# Nanobody variants against a DUF4180 domain-containing protein

Target, a DUF4180 domain-containing protein from Actinomycetes: MPDVIEDRAGVPVLVCDPAGPQVTTVQNALDLIGTAFLGAEVVAVPTSRLDERFFSLDTRFAGEIMQKFVNYHLRLAVVGDITPHLAASPALRALVHESNSANHVWFLPDLDALDDRLRKTT

Starting nanobody (VHH): QVQLVESGGGMVQPGGSLRLSCAASGFTLYDAYTSWVRRAPGKGPEWVSTIRPGSDETNYADSVKGRFTISRDNAKNTLYLQMNSLKPEDTALYYCAALDFSEEAIHWGQGTQVTVSS

The two are predicted to dock like this:
């Protein structure tokens, strides 16, 4: 399944295929940003495409990726169950709390939660 | 110096076909995300299609799916839009745009006019 731009709650969203390539480098994230170029406002990345580096905040990988989305004026939704990562990392819990209170990067359990969030910001 | 130049626009009857070209200089299209965007008279920009660097992977707006085909000729450093089954609502100024991450820049052409009129 390719990554597909879908209308969700009136917002064009690039819905990334859970079986697609892993996002393990900043270039992999730039490829998603480019795929969304002019066609989407939000990129939804399933947790299956993110590895331990993203959730290990001492690597700074999540921060680098999140900054790229902000720089290119795209919202990022990380979609999936991250409970094991949250249990292991107080720093990640703080990041997720702060990110979810803003409108740039969200950590959400599923696409229905994304739809609910987009209705609130529409 | 980076430049995008569109051509191939014109007047056509409903049901007709046109092929737009966008010739790039100063960078390699194969390395950029490239898109067609259109602006109908008195309206805002509407995204039409994107082709990704390094592959044939493409995306289309629902309004043009099955009728328009985006493509790239790497030897000529040129982007194309094949437009079939044209409708009056396809009347617009068509622009190509390129996102070049190495320069962190978006480049735009000047546009080419497509008019579909019975």
């Amino acid at each position: 399944m390719p990554d597909v731009i879908e209308d969700r709650a009136g917002v064009p969203v690039l819905v990334c295929d859970p079986a697609g390539p892993q996002v393990t480098t900043v270039q992999n994230a730039l490829d998603l940003i480019g795929t969304a170029f002019l066609g989407a406002e939000v990129v939804a990345v399933p947790t299956s495409r993110l590895d331990e580096r993203f959730f290990s905040l001492d690597t700074r990988f999540a921060g680098e990726i999140m900054q790229k989305f902000v720089n290119y004026h795209l919202r990022l939704a990380v979609v999936g169950d991250i409970t094991p990562h949250l249990a292991a990392s107080p720093a990640l819990r703080a990041l997720v709390h702060e990110s979810n209170s803003a409108n740039h990067v969200w950590f959400l359990p599923d696409l229905d939660a994304l739809d609910d969030r987009l209705r609130k910001t529409t | 110096q980076v430049q995008l130049v569109e051509s191939g626009g014109g007047m056509v009857q409903p049901g007709g076909s046109l092929r737009l070209s966008c010739a790039a200089s100063g960078f390699t299209l194969y390395d950029a995300y490239t898109s067609w965007v259109r602006r109908a008279p008195g309206k805002g920009p509407e995204w039409v299609s994107t082709i990704r660097p390094g592959s044939d992977e493409t995306n289309y707006a629902d309004s043009v799916k099955g009728r328009f085909t985006i493509s790239r000729d790497n030897a000529k450093n040129t982007l194309y839009l094949q437009m079939n089954s044209l409708k009056p609502e396809d009347t617009a100024l068509y622009y190509c745009a390129a996102l070049d991450f190495s320069e962190e820049a978006i480049h735009w052409g000047q546009g080419t006019q497509v008019t579909v009129s019975s």

The target site combines helical residues (Leu30, Asp31, Ile33, Gly34, Thr35, Tyr72), a loop (Phe37, Leu38, Gly39) and Ile5 on a strand. The binder's CDRs meet the helical surface and Phe37, while its framework residues Trp47 and Trp108 lie against target Leu38. Numbering is sequential along each chain.

All structures and binding effects here come from computation, not measurement. Each trial makes one change to the parent sequence, the best design so far.

## A97T

Binder Ala97, in CDR3, rests against target Phe37. Would you call A97T a gain or a loss for binding?

Prediction: Seemingly a loss. No reliable bound pose emerges. Threonine's branched, polar side chain may fit poorly where a methyl group meets the ring.

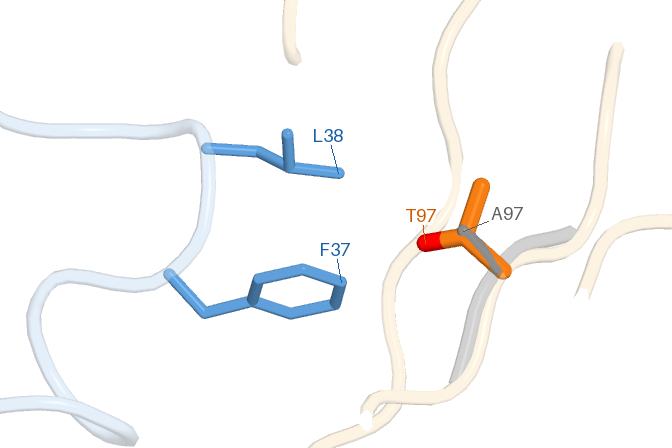
A97T overlaid on the parent's pose near target Phe37 and Leu38, with the old side chain gray, the new one orange and target residues blue. In every panel, a dashed line is a polar contact in that particular model; the discussion ignores those that don't recur across predictions.

## Y33R

Binder Tyr33, in CDR1, hydrogen-bonds to the backbone of target Asp31 and lies across Asp31, Gly34 and Thr35. Does Y33R reduce affinity?

Prediction: Yes, affinity seems to decrease, and the binder's placement is uncertain. Arginine could in principle pair with aspartate, but probably cannot replace a flat ring over the helix.

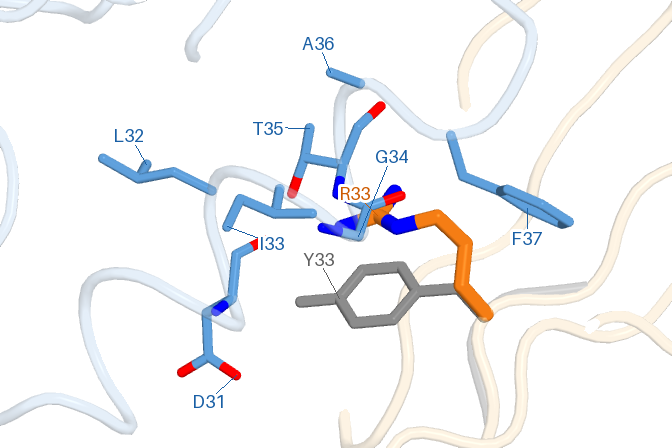
Y33R overlaid on the parent's pose near target Asp31, Gly34 and Thr35.

## A97D

Does A97D, which puts a charge where binder Ala97 touches target Phe37, weaken the interaction?

Prediction: Yes, it weakens the interaction, leaving no dependable pose. Burying a carboxylate against a nonpolar ring is likely costly.

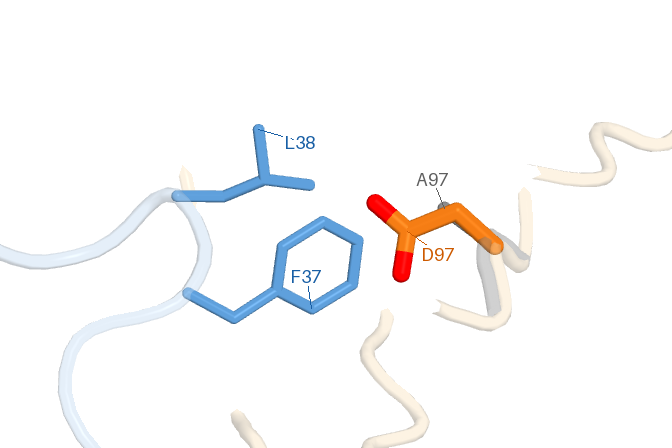
A97D overlaid on the parent's pose near target Phe37 and Leu38.

## I106F

Binder Ile106, in CDR3, also touches target Phe37. Would you estimate that I106F improves, impairs or maintains binding?

Prediction: Likely impairs. The new contacts are uncertain, but a rigid ring may not fit the space that isoleucine fills.

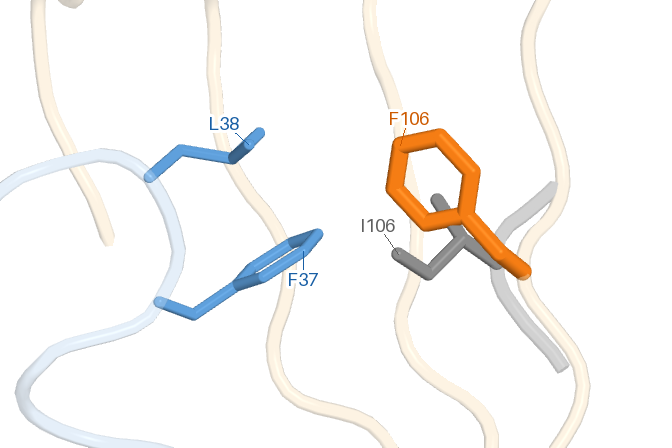
I106F overlaid on the parent's pose near target Phe37 and Leu38.

## E104S

Binder Glu104, in CDR3, only grazes target Tyr72. Is E104S a gain or a loss, in your view?

Prediction: Seemingly a loss, with no well-defined complex. Target Lys68 is nearby, so removing the negative charge may sacrifice an electrostatic attraction.

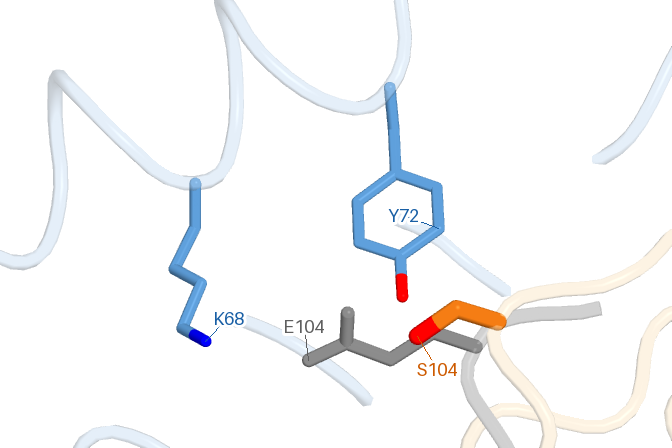
E104S with target Lys68 and Tyr72.

## S35Y

Binder Ser35, in CDR1, sits against target Phe37. Does S35Y reduce the binder's affinity?

Prediction: Yes, affinity seems to drop, and the binder cannot be placed reliably. Aromatic rings can stack, but there is probably too little room here.

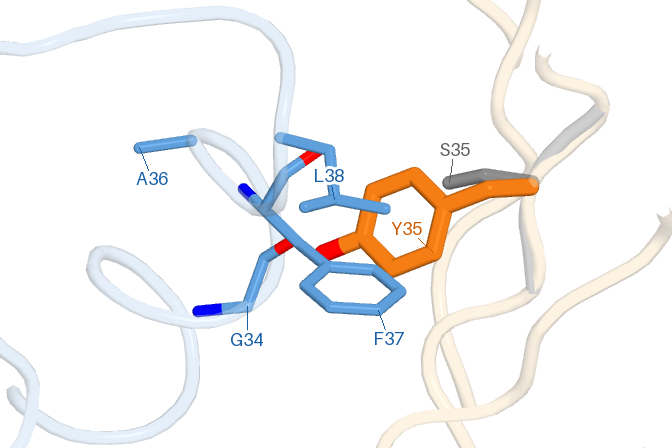
S35Y overlaid on the parent's pose near target Gly34, Phe37 and Leu38.

## Y33T

Binder Tyr33 covers target Asp31, Gly34 and Thr35. Does Y33T, which keeps a hydroxyl but removes the ring, weaken the interaction?

Prediction: Yes, it does, and no clear pose results. Threonine is probably too short to reach the backbone of target Asp31.

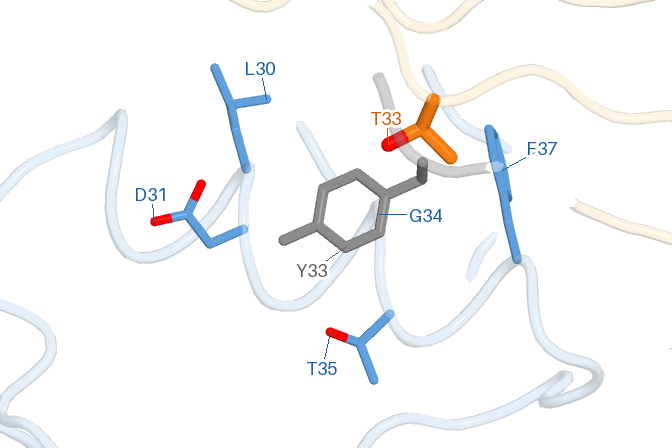
Y33T with target Asp31, Gly34 and Thr35.

## E57T

Binder Glu57, in CDR2, has no consistent contact with the target. Does E57T improve, impair or maintain binding?

Prediction: Likely improves, and E57T joins the parent sequence. Thr57 makes no lasting contact either, so contacts do not explain the gain. Reduced repulsion from target Asp3 is one possibility.

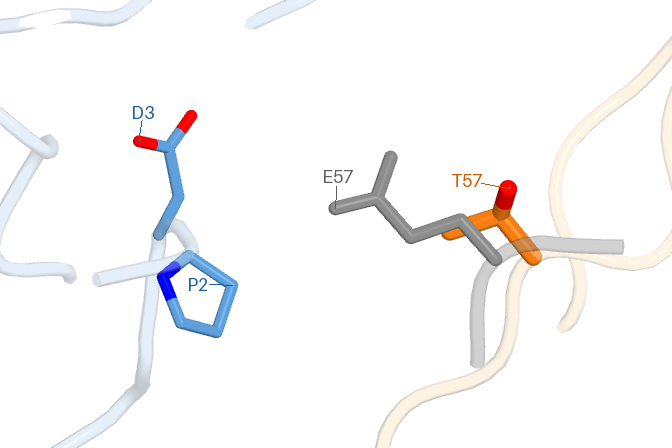
E57T with target Pro2 and Asp3.

## S35W

S35W places the largest side chain where binder Ser35 meets target Phe37. Is that a gain or a loss?

Prediction: Seemingly a large loss, without a trustworthy pose. As with tyrosine, crowding against the target loop is the likely cause.

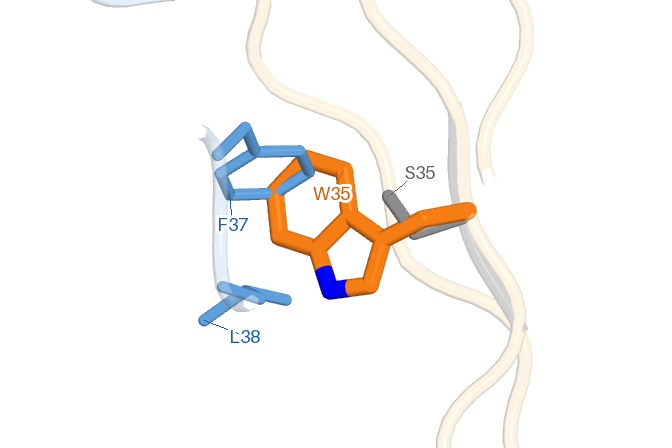
S35W overlaid on the parent's pose near target Phe37 and Leu38.

## R52S

Binder Arg52, in CDR2, hydrogen-bonds to target Thr35. Does R52S reduce affinity?

Prediction: No, affinity seems to increase, and R52S is kept. Ser52 has no persistent target contact, and binder Phe101 loses touch with target Ile33 and Gly34. These losses do not account for an improvement; perhaps confining and desolvating arginine costs more than its hydrogen bond returns.

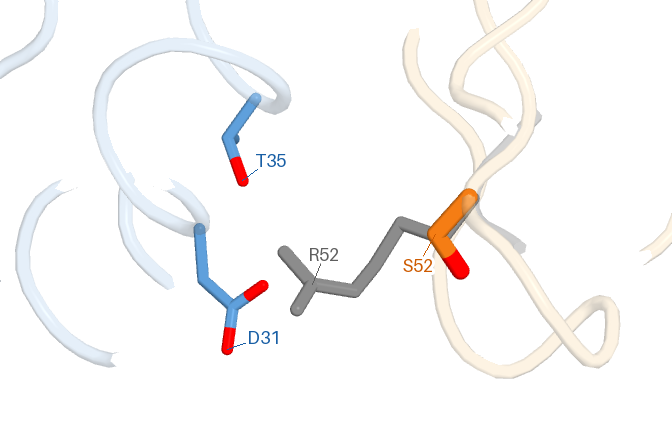
R52S with target Asp31 and Thr35.

## T34L

Binder Thr34, in CDR1, just brushes target Phe37. Does T34L weaken the interaction?

Prediction: No, the interaction tightens, and T34L is carried forward. Leu34 is just as peripheral, but neighbouring binder Ser35 gains a hydrogen bond to the backbone of target Phe37. Leucine may act indirectly by settling CDR1 into position.

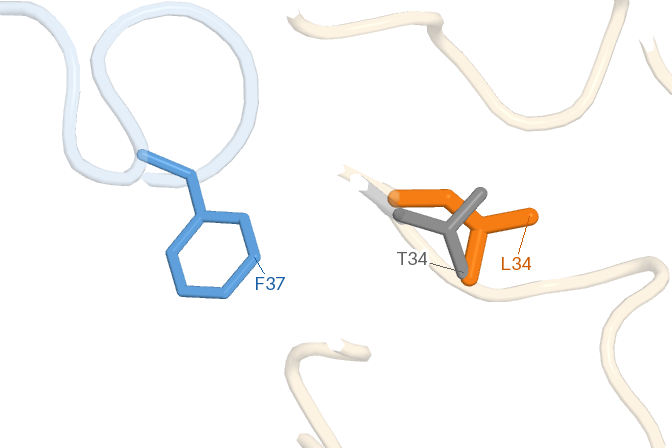
T34L with target Phe37.

## Y33S

Binder Tyr33 now hydrogen-bonds to both the backbone and side chain of target Asp31, while still covering Gly34 and Thr35. Does Y33S improve, impair or maintain binding?

Prediction: Likely impairs it severely. The bound arrangement is unclear, but serine presumably provides neither the ring's surface nor its reach.

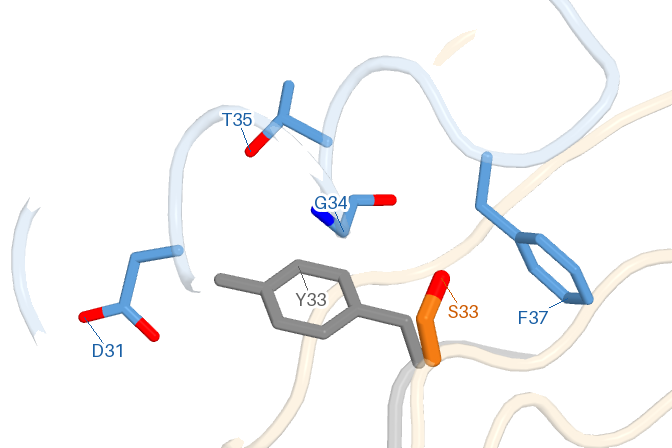
Y33S overlaid on the parent's pose near target Asp31, Gly34 and Thr35.

## F101I

Binder Phe101, in CDR3, nestles against target Leu30 and Tyr72. Would you judge F101I a gain or a loss?

Prediction: Seemingly a large loss. Ile101 keeps the contact with Leu30 but loses Tyr72. Hydrophobicity alone appears insufficient, and spanning these helical residues may take an aromatic ring.

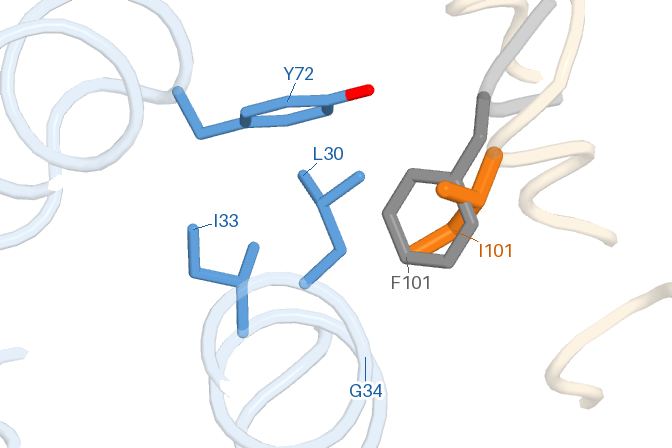
F101I with target Leu30, Ile33, Gly34 and Tyr72.

## L29F

Binder Leu29, in CDR1, does not regularly touch the target. Does L29F reduce affinity?

Prediction: No, affinity seems to rise, and L29F enters the parent sequence. Phe29 also stays clear of the target, yet binder Phe101 regains target Ile33. Phenylalanine commonly anchors CDR1 to a nanobody's core, so better internal packing is a plausible cause.

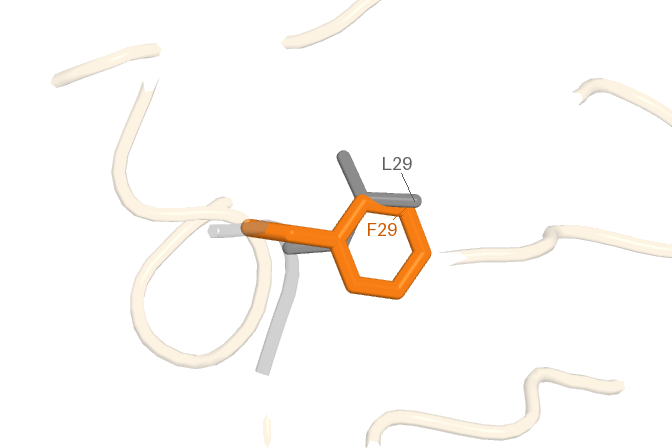
L29F, with no target residue close enough to be drawn.

## L99W

Binder Leu99, in CDR3, contacts target Phe37 and Tyr72. Does L99W weaken the interaction?

Prediction: Yes, it weakens it greatly, and no convincing pose remains. Tryptophan is probably too bulky for the space beside these rings.

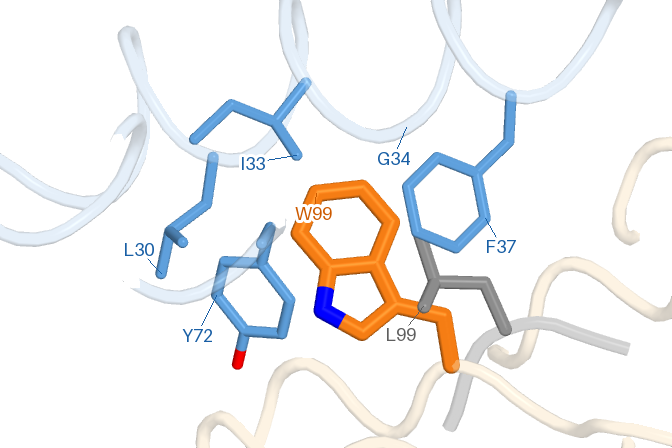
L99W with target Ile33, Phe37 and Tyr72.

## Y33H

Y33H puts a smaller ring where binder Tyr33 bonds to target Asp31 and covers Gly34 and Thr35. Would you expect it to improve, impair or maintain binding?

Prediction: Likely impairs. His33 touches only target Gly34. Binder Asn59 gains a hydrogen bond to the backbone of target Ile5, and binder Phe101 reaches target Gly34, but these apparently cannot offset losing the bonds to Asp31.

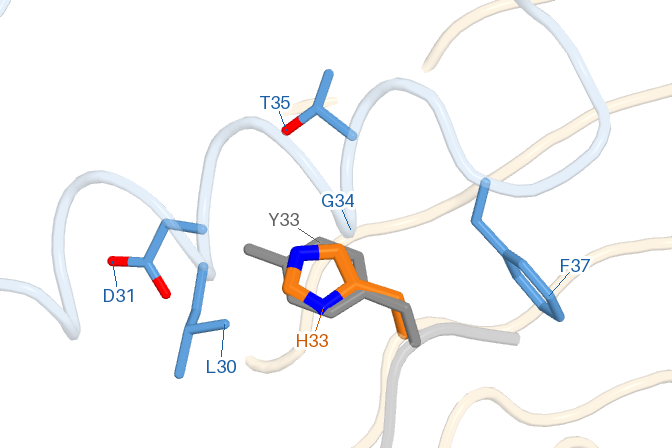
Y33H with target Asp31, Gly34 and Thr35.

## S35I

Binder Ser35 both touches target Phe37 and hydrogen-bonds to its backbone. Is S35I a gain or a loss?

Prediction: Seemingly a large loss. Ile35 meets target Leu38 instead and has no hydroxyl for the bond. Binder Thr50 loses its own hydrogen bond to the Phe37 backbone, and binder Ala97 loses contact with that residue. The extra bulk may displace the target loop.

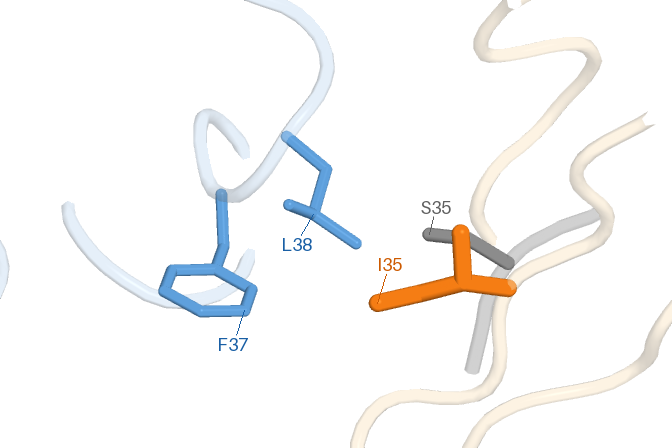
S35I with target Phe37 and Leu38.

## S35V

Valine is a more modest enlargement of binder Ser35, which bonds to the backbone of target Phe37. Does S35V reduce affinity?

Prediction: Yes, affinity seems to fall sharply. Val35 still touches Phe37, but without the hydrogen bond. Binder Tyr33 and Thr50 lose their bonds to the target backbone, and binder Asn59 parts from target Ile5. Even a small nonpolar branch here appears to unsettle the wider interface.

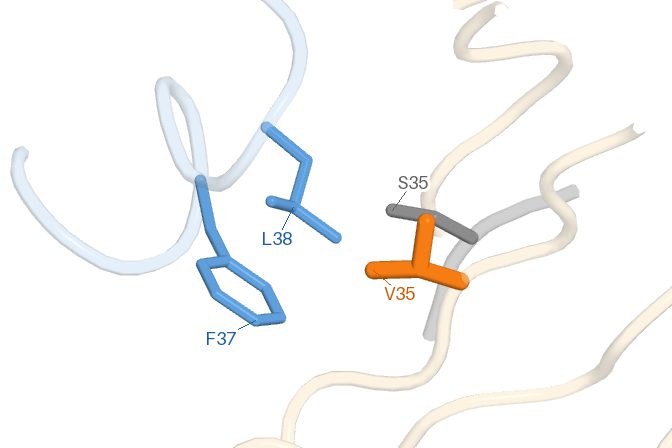
S35V with target Phe37 and Leu38.

## Y33T in the current parent sequence

Binder Tyr33 still lies over target Gly34 and Thr35 and bonds to Asp31. Does Y33T weaken the interaction with E57T+R52S+T34L+L29F in place?

Prediction: Yes, it weakens it greatly, and the pose is again unresolved. The accumulated changes apparently do not make tyrosine's ring and reach dispensable.

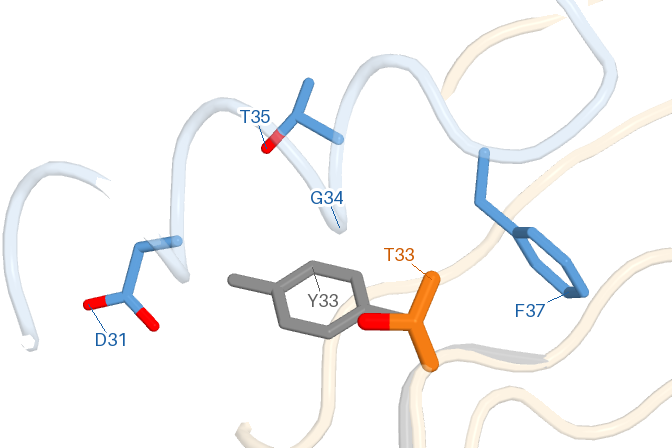
Y33T overlaid on the parent's pose near target Asp31, Gly34 and Thr35.

## E57T+R52S+T34L+L29F

The best design in this series carries E57T+R52S+T34L+L29F and is predicted to bind far better than the start.

Final sequence: QVQLVESGGGMVQPGGSLRLSCAASGFTFYDAYLSWVRRAPGKGPEWVSTISPGSDTTNYADSVKGRFTISRDNAKNTLYLQMNSLKPEDTALYYCAALDFSEEAIHWGQGTQVTVSS

Its interface is modelled with confidence. None of the changed residues makes substantial target contact, which suggests that they help by supporting other residues or removing unfavorable charges.

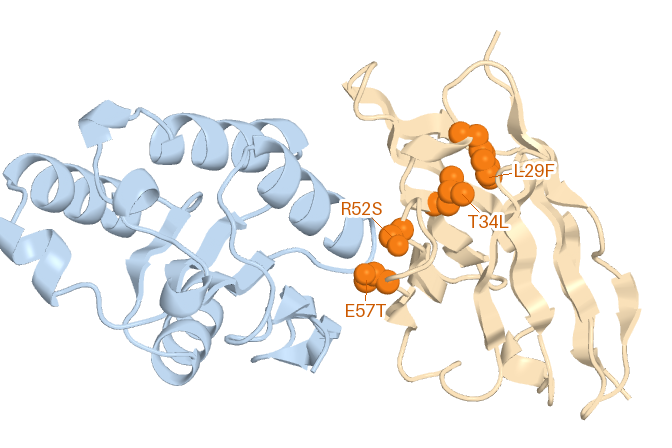
The final complex, with the target pale blue, the binder pale orange and the side chains of E57T+R52S+T34L+L29F as orange spheres.

## What does this target want from a binder?

The predictions favor a close fit around target Phe37, with small Ala97 and aliphatic Leu99 and Ile106 from the binder packed against it. Binder Ser35 and Thr50 hydrogen-bond to its backbone, and position 35 appears to need a very small side chain with a hydroxyl. Alongside, binder Trp47 covers target Ile5, Leu38 and Gly39, helped by binder Trp108 at Leu38 and Asn59 at Ile5, although these were not varied.

On the helical surface, the predictions favor aromatic rings. Binder Tyr33 lies over target Gly34 and Thr35 while bonding to Asp31, and binder Phe101 spans target Leu30, Ile33 and Tyr72. An acidic residue suits binder position 104, where glutamate forms a salt bridge with target Lys68 in the final model. In supporting roles, small neutral residues are preferred at binder positions 52 and 57, with leucine at 34 and phenylalanine at 29.

The predictions argue against enlarging binder Ser35, placing a larger polar or charged residue at 97, introducing rings at 99 or 106, removing the charge at 104, or replacing Tyr33 or Phe101.